# A nanobody against a bacterial DUF4440 protein

The target was a bacterial DUF4440 domain-containing protein, possibly a single domain of it, and the binder was a 124-residue nanobody.

Target sequence: MKVKVLSIKPLTEDVAIVLTASGAGKDATIRYEKLQTLMMIRRSDRWTCAAFQNTDMSPRAKSLYNSSQ

Starting nanobody: QVQLVESGGGLVQAGGSLRLSCAASRRILFLYSMAWFRQAPGKEREFVAKIRWSGGSTTYGDSVKGRFTISRDKGKNTVYLQMDSLKPEDTAVYYCAAEIILETGSFTFTAKYWGQGTQVTVSS

Here is the predicted structure of the unmutated complex.
Amino acid sequence: MKVKVLSIKPLTEDVAIVLTASGAGKDATIRYEKLQTLMMIRRSDRWTCAAFQNTDMSPRAKSLYNSSQ
Amino acid sequence: QVQLVESGGGLVQAGGSLRLSCAASRRILFLYSMAWFRQAPGKEREFVAKIRWSGGSTTYGDSVKGRFTISRDKGKNTVYLQMDSLKPEDTAVYYCAAEIILETGSFTFTAKYWGQGTQVTVSS
């Protein structure tokens, strides 16, 4: 499984929202099919995930994302 | 994707100082740890120092503790290694690395990116 970080949005010094895409395949045949939203919290300079959602990409999102790579 | 470019290597006499730089291509390194590793001829790649980008906490390898200082400049997206009291055994190619780890218990992502390295040679 391959994961790609799409964005990191700091909300505070200790809280960030991370958007990722994940997919399956090897080498140049990776096909991204899911999006993850992670709420990351920092305590004692360590980042942990406080909330997580894993969602299937819509057919439109799959087409747009996989064709642009 | 993070591209890393090291600079600042060279030849220096034992007891001298040198400062390495590593410029990162990604504008936001929030959540990343930046690190220096080194590899001497015929030896395994060795951990030197690490800094967590957001909070600045640092970790050092035993052989360099007290002599080397890792730091970063967030405005320039650059990490530094200040090397003082250099010894001939510090001679190596020094590599910059960037690491991100995202874990949720059922989801794990790790990535590590390497620069191409810069040579440091310490003469006796």

The site comprised a largely nonpolar face of strands, including target V3, I8, L38, M40, W47 and F52, and neighboring loops bearing E13 and D45. Initially, the binder's CDR1 lay against target I8 and W47, CDR2 hydrogen-bonded to D45 and W47, and CDR3 covered the surface from M40 to V3. Residues are numbered sequentially along each chain, without an antibody numbering scheme.

All structures and binding changes here came from computational prediction, and none was measured. Each trial introduced mutations into the best binder so far, called the reference, and was compared with it.

## The strand face and the D45 loop

Trial 1 combined I28T in CDR1 with F109V and A111Q in CDR3, and the predicted effect was positive. The smaller V109 kept target V3 but released V5, while Q111 gained a hydrogen bond to the V3 backbone that alanine's side chain could not make. T28 had no steady contact, where isoleucine had grazed target I8. The new bond may have helped, though no mutation was isolated. This variant became the reference.

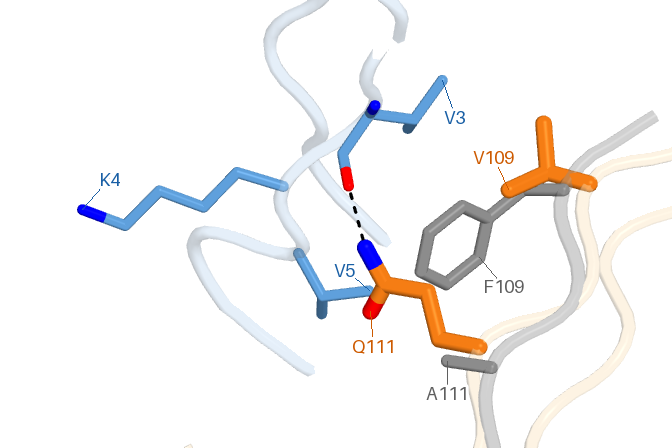
F109V and A111Q near target V3, K4 and V5, with old side chains in gray, new ones in orange and target residues in blue. Each close-up shows one of several predicted models, with close polar atoms joined by dashes; the text goes by what most predictions agree on, which may be fewer bonds.

In trial 2, G55F in CDR2 was computed to be roughly neutral. Glycine's backbone hydrogen bond to target D45 gave way to phenylalanine packing against R42, D45, R46 and W47, while binder R52 and S54 lost contacts. Gains and losses may have cancelled, and the reference was retained.

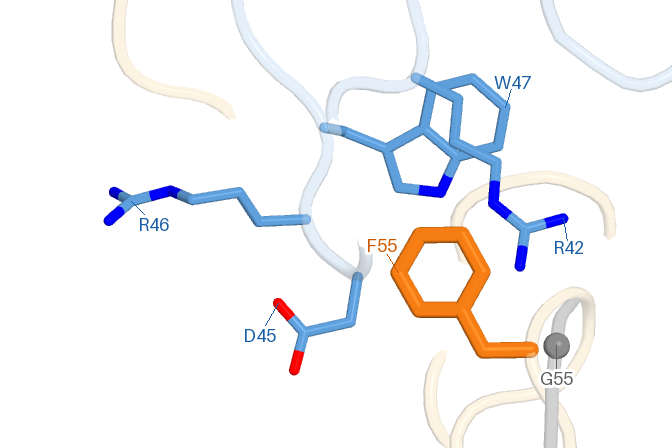
G55F beside target R42, D45, R46 and W47.

Trial 3 placed I100M and F107M in CDR3, with a positive predicted effect. M100 settled against target I8, which isoleucine had only brushed. M107 kept target F52 and exchanged M1 for V3 and Q36. Binder L31, S106 and V109 also gained contacts, with target A16, F52 and T20 respectively. Flexible methionines may have let the loop seat more closely, and both were carried forward in the new reference.

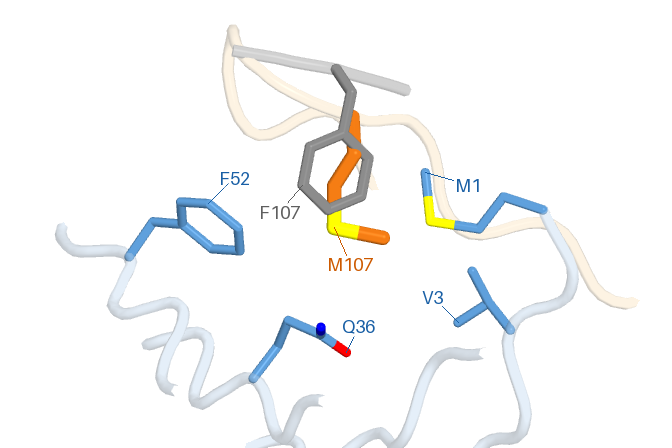
F107M among target M1, V3, Q36 and F52.

The CDR3 mutations of trial 4, L102M, T104S and S106G, were computed to be strongly unfavorable. M102 touched the same target residues as leucine: V18, L38 and M40. However, S104, lacking threonine's methyl group, lost target L38, and G106 lost target F52. Thinner packing and a looser backbone could explain the decline, so the methionine could not be singled out.

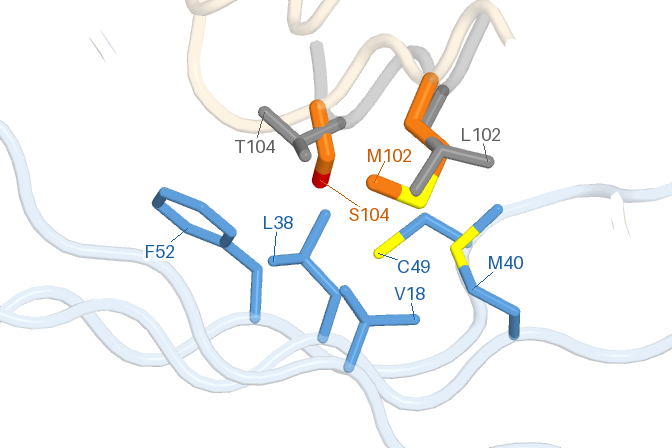
L102M and T104S against target V18, L38, M40, C49 and F52.

## CDR1 and the surface around target W47

Trial 5 joined F30L and L31Q in CDR1 to S106R in CDR3. The predicted effect was strongly negative, and no reliable binding arrangement emerged. In the reference, F30 had rested on target P10, E13, A16 and W47, L31 on I8, A16 and W47, and S106 on F52. Bringing an amide and a charge to mostly nonpolar surfaces was a plausible cause.

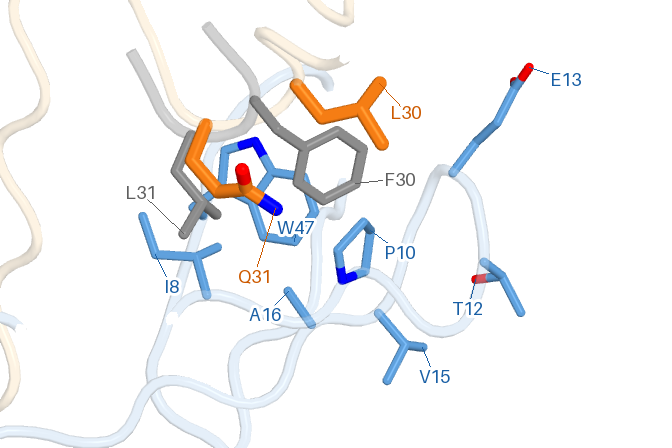
F30L and L31Q near target I8, P10, E13, A16 and W47.

For trial 6, L31M in CDR1 and Q111V in CDR3, the predicted effect was negative. M31 kept target W47 but shifted from I8 and A16 to V18 and M40. V111 scarcely reached target V5, against which glutamine had been packing, and binder L102, S106 and M107 each lost some contact. Preserving nonpolar character at position 31 may not have preserved the fit.

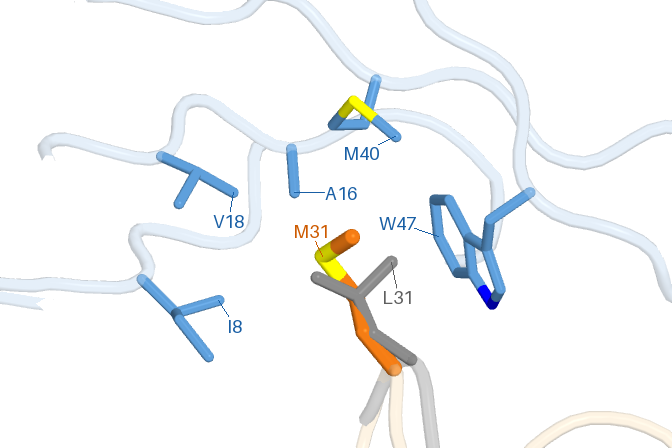
L31M among target I8, A16, V18, M40 and W47.

## Contacts spanning the three CDRs

Trial 7 paired R52F in CDR2 with V109G in CDR3 and was computed to be highly unfavorable. Binder R52 had packed against target D45 and R46, whereas the phenylalanine kept only D45. G109 lost target T20 and nearly lost V3. Removing the like-charge pairing with R46 might have seemed attractive, but any benefit was apparently outweighed by lost packing.

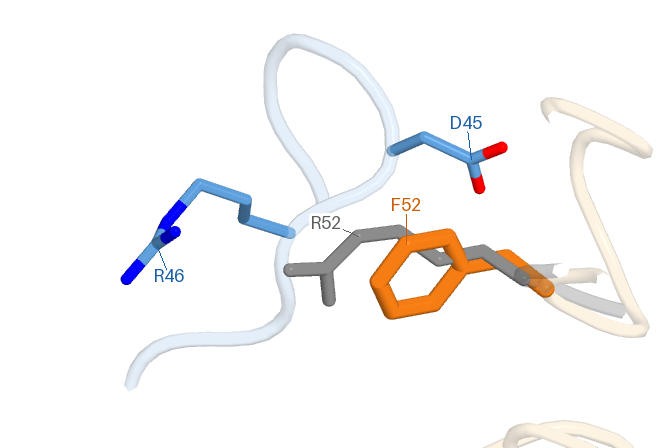
R52F beside target D45 and R46.

A large negative effect was predicted for trial 8, which combined R52Q in CDR2 with M100V and L102N in CDR3. The complex could not be modelled with confidence. Valine shortened the side chain that had reached target I8, and glutamine removed a positive charge beside target D45. Asparagine put a polar group where leucine had covered target V18, L38 and M40, which may have been particularly costly.

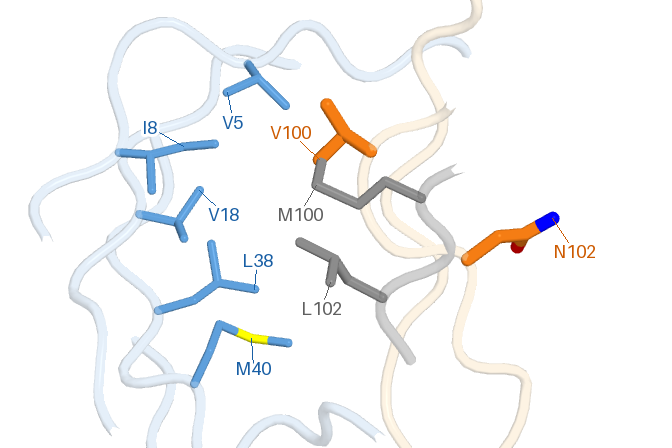
L102N and M100V near target V5, I8, V18, L38 and M40.

Trial 9 made the single CDR1 mutation F30M, which was computed to be favorable. Methionine retained phenylalanine's packing against target P10, E13, A16 and W47, and its backbone gained a hydrogen bond to W47. The more flexible side chain probably allowed the main chain to approach more closely. This variant became the reference.

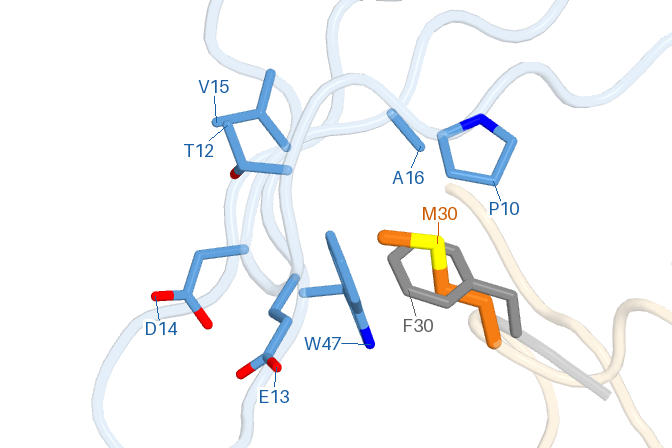
F30M against target P10, E13, A16 and W47.

In trial 10, R52G in CDR2 and L102K in CDR3 had a strongly negative predicted effect, leaving the binder's placement uncertain. Glycine removed the side chain that had lain along target D45 and R46. Lysine brought a charge to the nonpolar patch of target V18, L38 and M40, where shedding its surrounding water would be expensive. Either change could have been responsible.

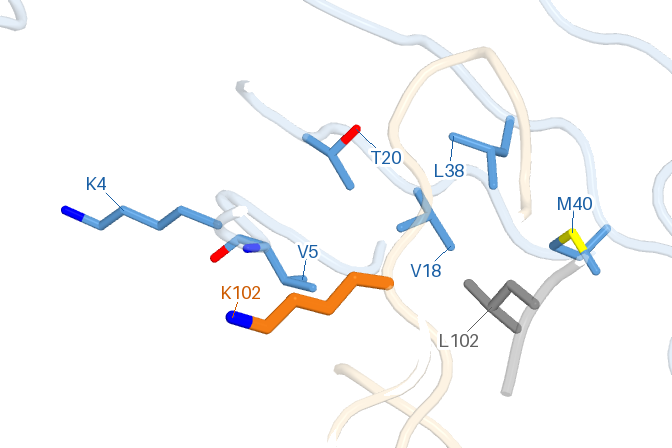
L102K laid onto the reference pose, near target V18, T20, L38 and M40.

Trial 11, L31R in CDR1 with V109A in CDR3, was also computed to be strongly unfavorable and gave no dependable complex. L31 had nestled among target I8, A16, M40 and W47, an unpromising environment for a long, charged arginine. Alanine also offered less surface than valine to target V3 and T20.

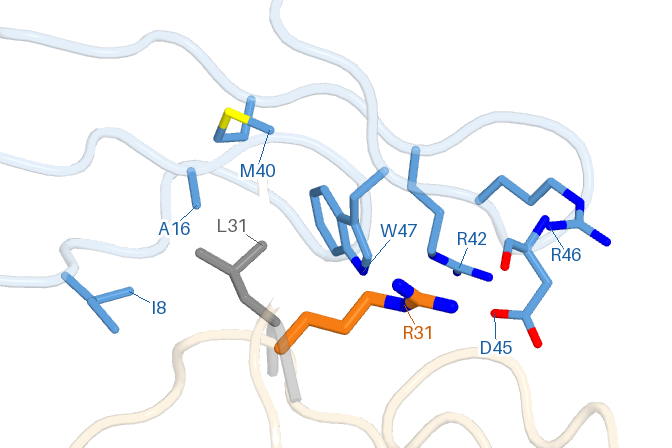
L31R laid onto the reference pose, near target I8, A16, M40, R42 and W47.

## The CDR2 turn at target D45

Trial 12 introduced G55T in CDR2 and E103D in CDR3, and the predicted effect was negative. T55 packed against target R42 and D45 and hydrogen-bonded to D45, replacing glycine's backbone bond. Position 103 remained at the fringe of target C49. Elsewhere, binder M30 lost its bond to target W47 and R52 lost contact with target R46, although S54 gained a bond to W47. Local gains may thus have come at the expense of the wider fit.

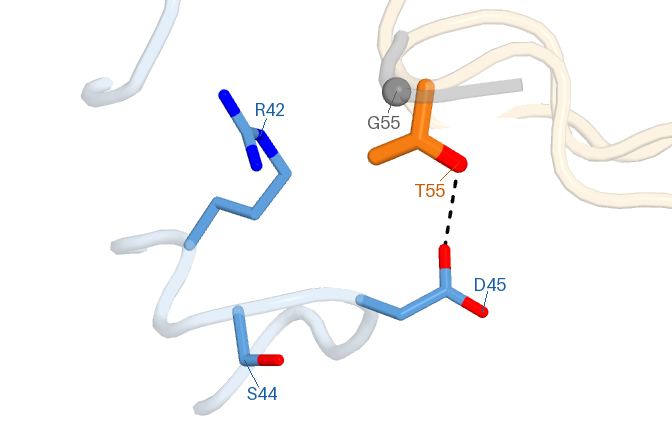
G55T beside target R42, S44 and D45.

G56T in CDR2, alone in trial 13, was computed to be unfavorable. Glycine's backbone hydrogen bond to target D45 disappeared, and threonine made only glancing contact. Binder G55 also lost its bond to D45, and R52 came away from target D45 and R46. The turn probably needed a backbone shape that glycine adopts more readily than a branched residue.

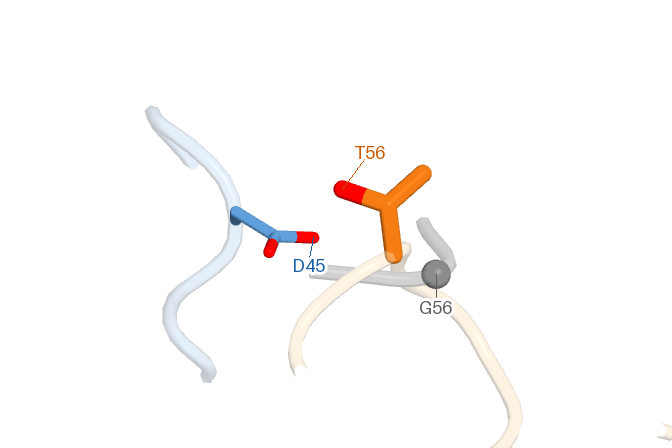
G56T beside target D45.

## The nonpolar face beneath CDR1 and CDR3

Trial 14 changed all three CDRs with L31F, S57K and L102A. Its predicted effect was strongly negative, with no trustworthy structure for the complex. Phenylalanine may have crowded leucine's place by target I8 and W47, while alanine could cover little of V18, L38 and M40. Lysine, though opposite in charge to target D45, removed the serine hydroxyl that had bonded to it.

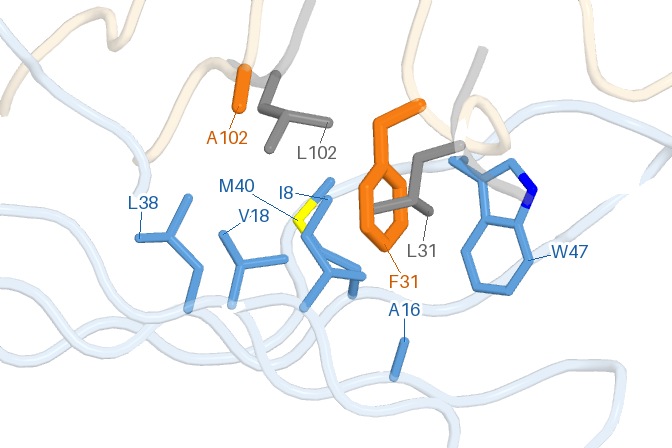
L31F and L102A near target I8, A16, V18, L38, M40 and W47.

In trial 15, T104Y and M107T in CDR3 left predicted binding essentially unchanged. Tyrosine met the same target residues as threonine: L38, C49 and F52. T107 gave up target Q36 and F52 and only grazed M1, while binder L102 and S106 lost contacts. The larger ring may have offset these losses, or the lost contacts may have mattered little. The reference stayed in place.

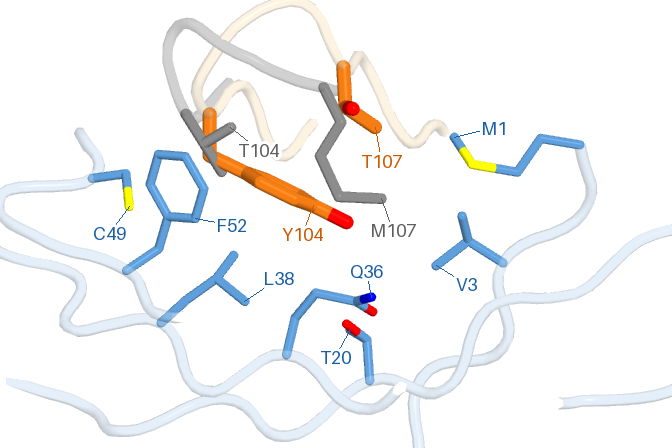
T104Y and M107T near target M1, Q36, L38, C49 and F52.

Trial 16 combined T28V and L31H in CDR1 with T104L in CDR3 and was computed to be strongly unfavorable. No convincing bound position was found. T28 had lain at the margin of target I8 and P10, and position 104 had accommodated tyrosine in trial 15. Suspicion therefore fell mainly on the polar histidine ring facing target I8, A16, M40 and W47, although its effect was not isolated.

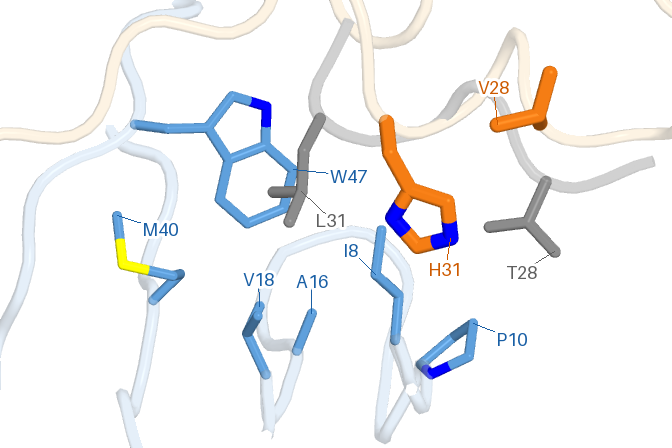
L31H and T28V laid onto the reference pose, near target I8, P10, A16, M40 and W47.

## The assembled interface

The best design was that of trial 9, carrying I28T, F30M, I100M, F107M, F109V and A111Q. Its interface was confidently modelled, and its predicted binding was far better than that of the starting nanobody.

Final nanobody: QVQLVESGGGLVQAGGSLRLSCAASRRTLMLYSMAWFRQAPGKEREFVAKIRWSGGSTTYGDSVKGRFTISRDKGKNTVYLQMDSLKPEDTAVYYCAAEMILETGSMTVTQKYWGQGTQVTVSS

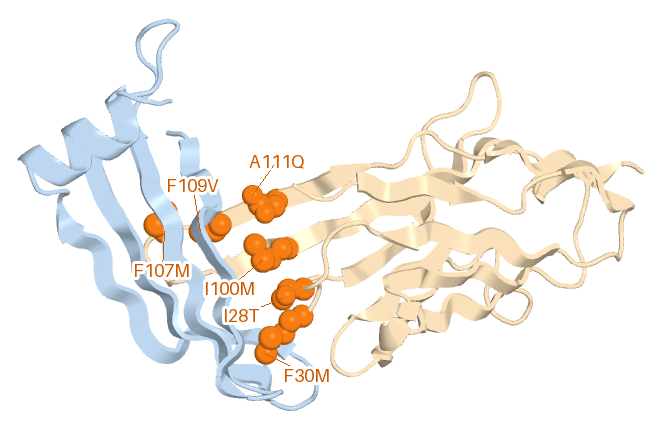
The whole final complex, with the target in pale blue, the binder in pale orange and side chains that differ from the start as orange spheres.

The predictions favored nonpolar side chains of well-matched size across the target's strands. Binder L31 covered target I8, A16, M40 and W47, and L102 covered V18, L38 and M40. Every variant replacing either leucine fared worse, although each also carried other mutations. Methionine at position 30, beside target P10 and W47, gave the only gain attributable to a single mutation. M100, V109 and Q111 extended coverage to target I8, V3, T20 and V5, while positions 104 and 107, near target F52, tolerated a paired change.

At target D45, the predictions favored a compact, hydrogen-bonding CDR2 turn with glycine at position 56 and serine at 57. They also supported keeping R52, despite nearby target R46, though neither it nor S57 was changed alone. Position 55 could accept phenylalanine, without benefit. The changes to avoid, on this computed evidence, were polar or charged groups at positions 31 and 102, trimming position 109 below valine, and a branched residue at position 56.